# Reading an antibody interface with a nonstructural protein

The target is a nonstructural protein: MKFQIYAIRDIHTGFMSPTVDQNDACAMRNFAHAVRNPSSLMNSHTADYQLFQLGTYDVDTGEIVPCVPRLVVAGSSLEV

The starting antibody Fv, numbered sequentially along each chain: VH: EVQLQQSGPELVQPGASVKISCKTSGYDITKHYMHWVKQSHGKSLEWIGGIFPGFGDISYKQSFKDKATLTVDKSSSTAYMELNSLTSEDSAVYYCATQRFAYWGQGTLVTVSA VL: DILLTQSPAILSVSPGERVSFSCRASQSVGKNLHWFQQRINGSPRLLIEYASTLKSGIPSRFSGSGSGTDFTLTINSVESEDIADYYCQQRGSRPKTFGSGTKLEIK

Every structure and outcome here is a computed prediction, with no laboratory measurement behind it.

## The heavy-chain loops and the target's tail

Trial 1 swaps two heavy-chain residues with no steady target contact. Which way does affinity move with M34I and P53A?

Result: Downward, by prediction. Neither new residue reaches the target, but heavy-chain Arg100 loses its hydrogen bonds to target Ser76, suggesting an indirect change in loop shape.

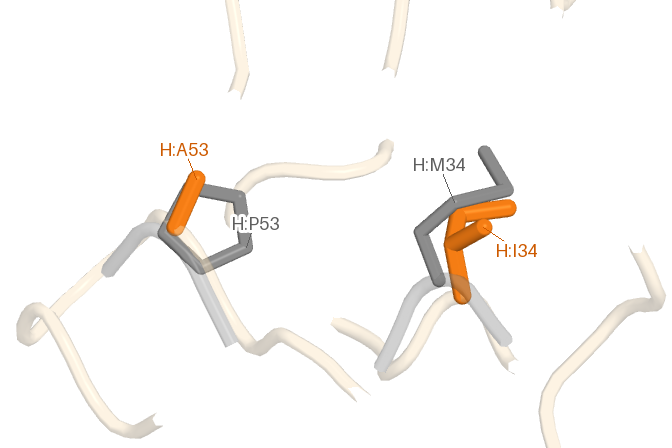
Heavy-chain M34I and P53A, with old side chains gray, new ones orange, and no target residue (blue in other close-ups) near enough to draw. Here and below, any dashes link polar atoms that lie close in one sampled model; a bond that most other predictions lack is treated as absent in the text.

Trial 2 pairs heavy-chain K31S with light-chain R94L. Lys31 hydrogen-bonds to target Val72's backbone near target Arg70, while Arg94 rests against target Val80. Is affinity gained or lost?

Result: A gain is predicted, and both swaps carry forward. Ser31 keeps the hydrogen bond without a like charge beside Arg70, and Leu94 gives Val80 a nonpolar partner. Either could help.

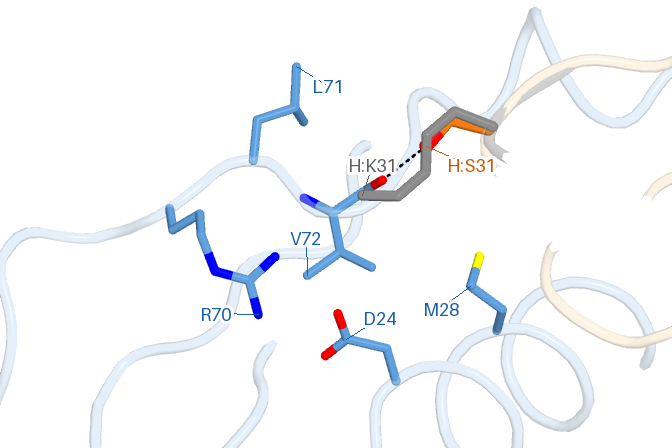
Heavy-chain K31S near target Arg70 and Val72.

Trial 3 makes heavy-chain Y33W, D57E and R100K. Tyr33 lies along target Leu78 to Val80 and hydrogen-bonds to target Arg36, which Asp57 salt-bridges. Arg100 hydrogen-bonds to target Ser76. Will the antibody engage more strongly?

Result: Yes, in the prediction, and all three are kept. Trp33 hydrogen-bonds to the backbone of target Leu78 and Glu79, Glu57 retains the salt bridge, and Lys100 holds Ser76's backbone. Heavy-chain His35 and Trp47 now meet Val80, so a better-seated tail may explain the gain.

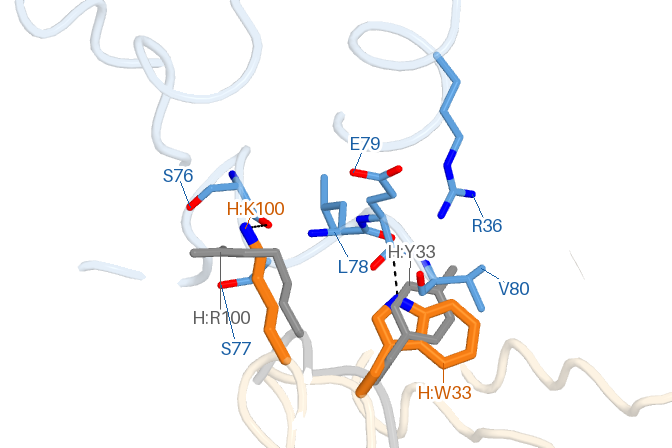
Heavy-chain Y33W and R100K beside target Arg36 and Ser76 to Val80.

Trial 4 tries heavy-chain H32Q and W33M. His32 only grazes target Ser77, while Trp33 holds the target's tail. Better binder, worse, or equivalent?

Result: Far worse, as modelled. No reliable bound arrangement emerges. Methionine lacks tryptophan's broad ring and hydrogen-bond donor, though either swap could be responsible.

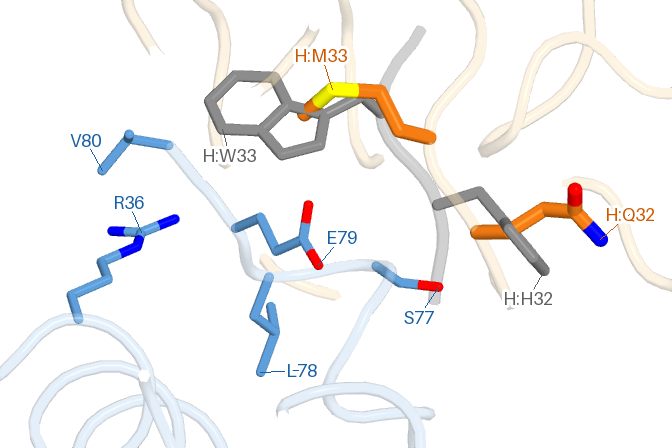
Heavy-chain W33M and H32Q near target Ser77 to Val80.

Trial 5 combines heavy-chain H32R and F52Y with light-chain N32T. Phe52 sits against target Met28 and Leu78; His32 and Asn32 skim target Ser77 and Glu79, respectively. Worth making?

Result: Probably not; predicted binding falls sharply. The model cannot place the antibody confidently, so contacts offer no explanation.

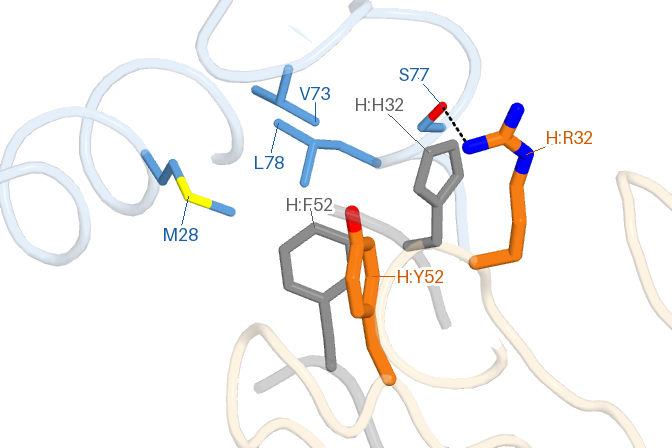
Heavy-chain F52Y and H32R near target Met28, Ser77 and Leu78.

## The target's helix and the edges of the site

Trial 6 changes heavy-chain Gly54, which brushes target Ala25 and Met28, and light-chain Leu94, which meets target Val80. Where does affinity go with G54S and L94V?

Result: Steeply downward, by prediction. Ser54 presses on Met28, heavy-chain Phe52 and Phe55 lose helix contacts, and Val94 hardly reaches Val80. Crowding at one site and lost reach at the other are plausible.

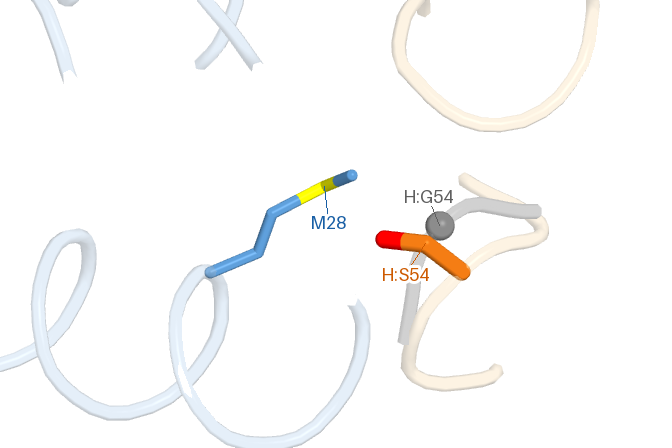
Heavy-chain G54S beside target Met28.

Trial 7 introduces heavy-chain H35Y and F55Y. His35 touches target Val80, and Phe55 covers target Ala25, Met28, Arg29 and Ala32. Does this variant lose or gain affinity?

Result: Neither, as computed, so the swaps are not kept. Both rings preserve the packing, and Tyr55 adds a hydrogen bond to target Arg36 without evident net benefit.

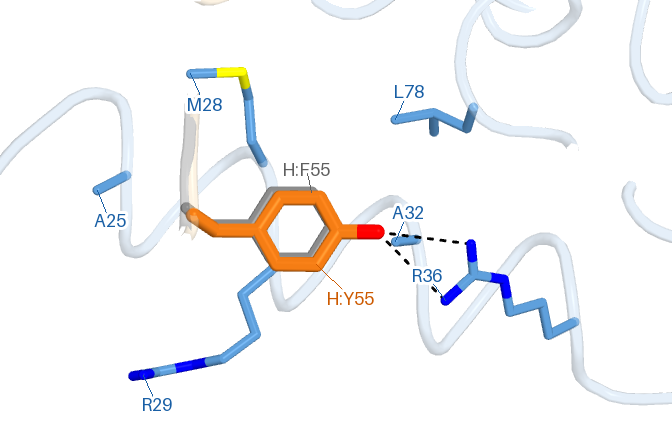
Heavy-chain F55Y along target Ala25, Met28, Arg29, Ala32 and Arg36.

Trial 8 makes heavy-chain S31D and S59V. Ser31 hydrogen-bonds to target Val72's backbone and touches target Val73; Ser59 just reaches target Val80. Will the grip tighten?

Result: No, it is expected to weaken. Asp31 loses the hydrogen bond, and Val59 has no steady contact. Aspartate's lack of a donor hydroxyl may contribute.

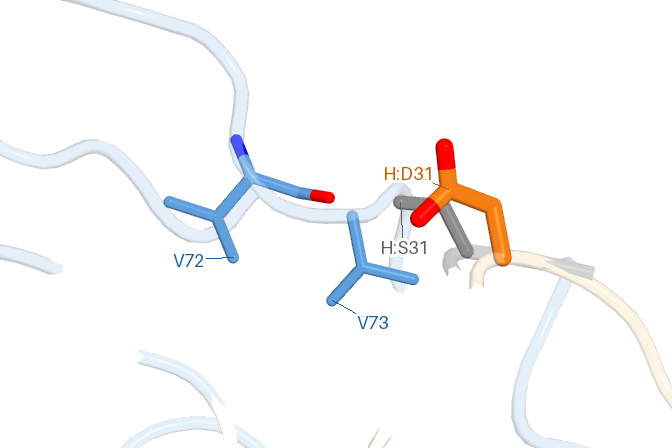
Heavy-chain S31D beside target Val72 and Val73.

Trial 9 tries heavy-chain H32Y and E57P. His32 lightly touches target Ser77, and Glu57 pairs with target Arg36. How does this compare with the best design so far?

Result: A much worse binder is predicted, with no dependable placement. Proline cannot form the salt bridge and constrains the backbone, but replacing His32 may matter too.

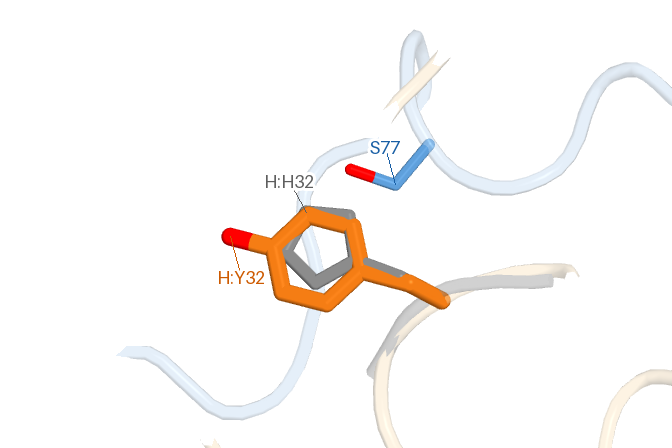
Heavy-chain H32Y beside target Ser77.

## Around target Glu79 and Val80

Trial 10 joins heavy-chain I29F with light-chain K96R. Ile29 has no steady target contact; Lys96 touches target Val80 and hydrogen-bonds to its backbone. Is the pair worthwhile?

Result: Probably, yes. Binding is predicted to improve, and both swaps carry forward. Arg96 keeps the hydrogen bond and adds a salt bridge to target Glu79, although heavy-chain Ser31 loses its bond to target Val72. Arginine's forked tip plausibly serves both tail residues, while Phe29, still out of contact, could act indirectly.

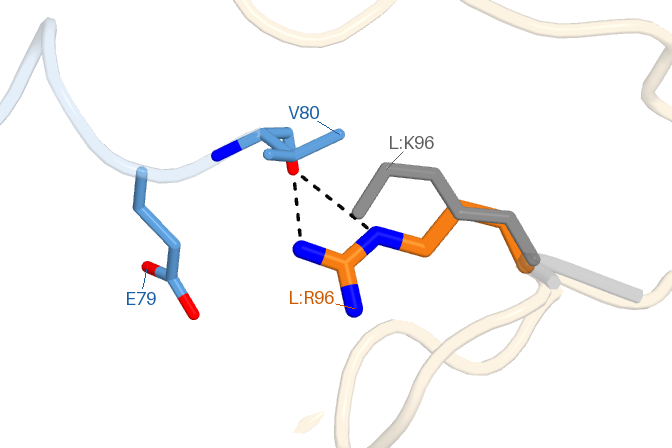
Light-chain K96R beside target Glu79 and Val80.

Trial 11 takes heavy-chain Trp33, lying along target Leu78 to Val80, and light-chain Leu94, against Val80. Which way do W33Y and L94S move affinity?

Result: Downward, in the model. Tyr33 keeps the packing but trades the tail's backbone hydrogen bonds for one to target Arg36. Ser94 loses Val80, and light-chain Arg96 loses its salt bridge. The tail seems less securely held.

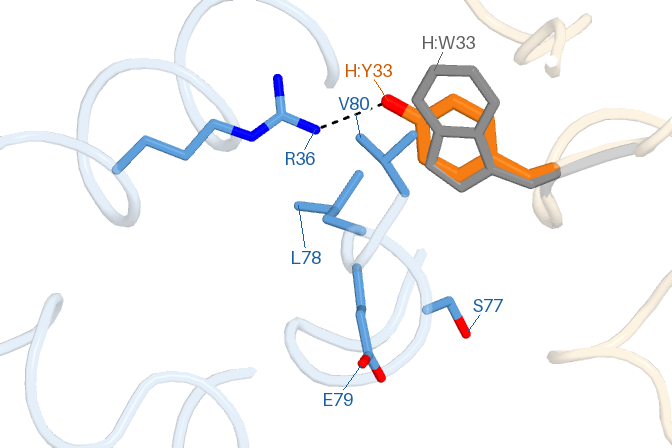
Heavy-chain W33Y near target Arg36 and Leu78 to Val80.

Trial 12 revisits those tail contacts with heavy-chain W33V and light-chain L94V. Gain or loss?

Result: A large loss is predicted. Val33 reaches only target Val80, Val94 has no steady contact, and the Arg96 salt bridge disappears. Both valines appear too short.

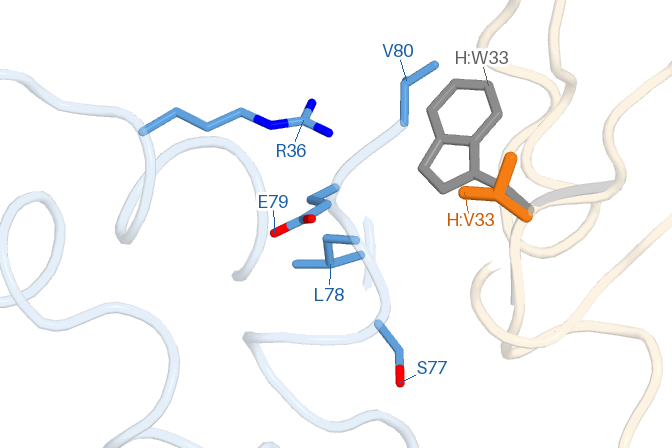
Heavy-chain W33V near target Leu78 to Val80.

## Between the target's helix and tail

Trial 13 makes heavy-chain F52W and E57R. Phe52 spans target Met28 and Leu78, while Glu57 salt-bridges target Arg36. Will binding strengthen?

Result: No, it is predicted to be far weaker, and no convincing complex forms. Arg57 would face a like charge, and Trp52 may fit poorly.

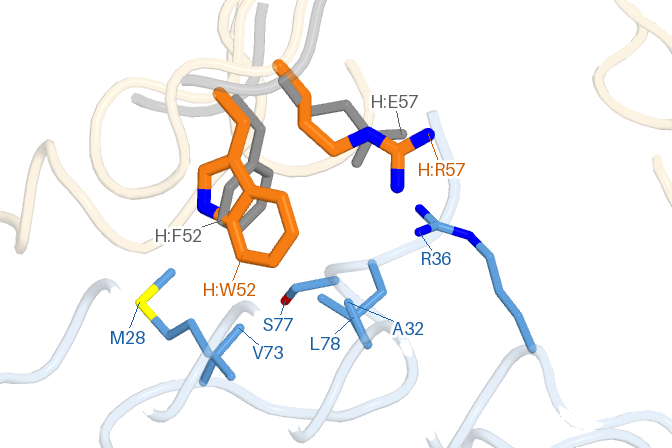
Heavy-chain F52W and E57R near target Met28, Arg36 and Leu78.

Trial 14 tries heavy-chain H35R and G54D. His35 contacts target Val80, and Gly54 skims target Ala25 and Met28. Better, worse, or equivalent?

Result: Far worse, as computed. Arg35 trades Val80 packing for a hydrogen bond to target Glu79's backbone, and Asp54 presses into the helix. As with Ser54, heavy-chain Phe55 loses Ala25 and Lys100 loses target Ser76, suggesting that a side chain here displaces the antibody.

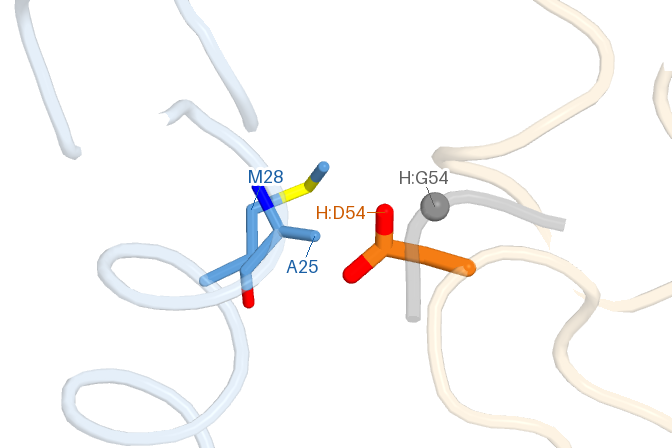
Heavy-chain G54D against target Ala25 and Met28.

Trial 15 combines heavy-chain W33Y and K100R. Trp33 holds target Leu78 to Val80, and Lys100 bonds to target Ser76's backbone. Worth restoring the starting residues?

Result: Probably not; predicted binding falls. Arg100 adds a bond to Ser76's side chain, and light-chain Tyr50 and Arg91 engage target Glu79. These apparently do not offset losing Trp33's backbone bonds and the light-chain Arg96 salt bridge.

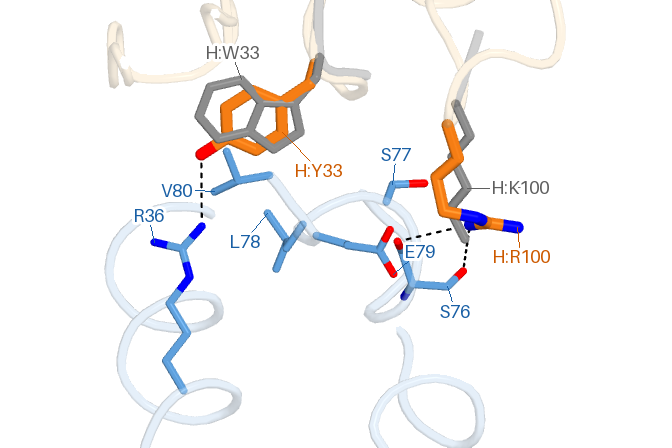
Heavy-chain W33Y and K100R near target Arg36 and Ser76 to Val80.

Trial 16 pairs heavy-chain F52Y, at the contact with target Met28 and Leu78, with light-chain N32D, where asparagine has no steady contact. Does affinity rise or fall?

Result: It falls sharply in the prediction. Tyr52 keeps its partners and Asp32 stays out of contact, yet heavy-chain Phe55 loses target Ala25 and light-chain Arg96 loses target Glu79. An ill-suited hydroxyl or added negative charge near Glu79 could be responsible.

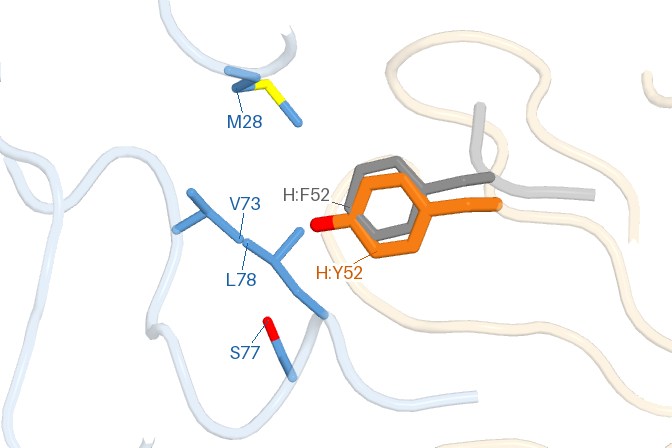
Heavy-chain F52Y beside target Met28 and Leu78.

Trial 17 makes heavy-chain F52E and E57W, replacing the ring against target Met28 and Leu78 and the acid facing target Arg36. Is affinity gained or lost?

Result: A heavy loss is predicted, with no trustworthy bound structure. Putting a charge against nonpolar residues while removing a salt bridge is the likely problem.

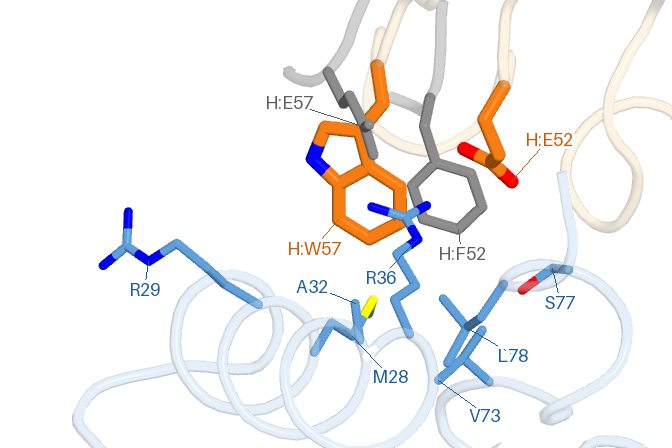
Heavy-chain E57W and F52E near target Met28, Arg36 and Leu78.

## What the target wants

The best design overall comes from trial 10, with heavy-chain I29F, K31S, Y33W, D57E and R100K and light-chain R94L and K96R. Its interface is confidently modelled, and it is predicted to bind far better than the start.

Its sequence: VH: EVQLQQSGPELVQPGASVKISCKTSGYDFTSHWMHWVKQSHGKSLEWIGGIFPGFGEISYKQSFKDKATLTVDKSSSTAYMELNSLTSEDSAVYYCATQKFAYWGQGTLVTVSA VL: DILLTQSPAILSVSPGERVSFSCRASQSVGKNLHWFQQRINGSPRLLIEYASTLKSGIPSRFSGSGSGTDFTLTINSVESEDIADYYCQQRGSLPRTFGSGTKLEIK

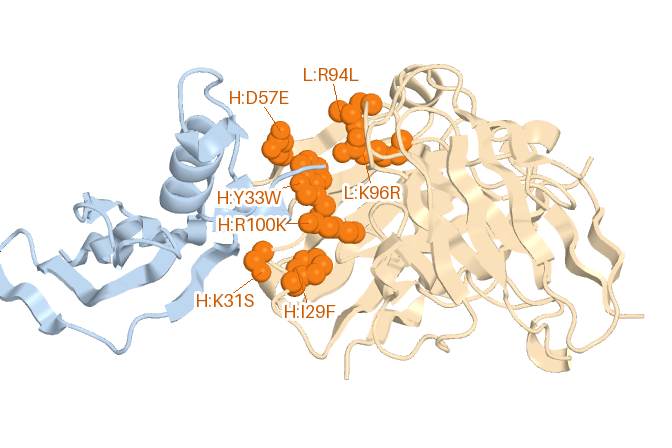
The final complex, target pale blue and antibody pale orange, with side chains that differ from the start as orange spheres.

Because swaps came in groups, individual preferences are inferences. At the target's tail, the predictions favor heavy-chain Trp33 for packing and backbone hydrogen bonds, light-chain Arg96 opposite Glu79, and light-chain Leu94 with a ring at heavy-chain 35 around Val80. Heavy-chain Lys100 holds target Ser76, and a small, neutral heavy-chain Ser31 suits the target's strand.

Along the target's helix, they favor heavy-chain Phe52, phenylalanine or tyrosine at 55, glycine at 54, and an acid at 57 facing target Arg36.

They argue against smaller side chains at heavy-chain 33 or light-chain 94, any side chain at heavy-chain 54, and losing the acid at heavy-chain 57. Heavy-chain Phe52 and His32 also look best left alone: every variant replacing either is predicted to bind far worse, even though His32 makes little contact.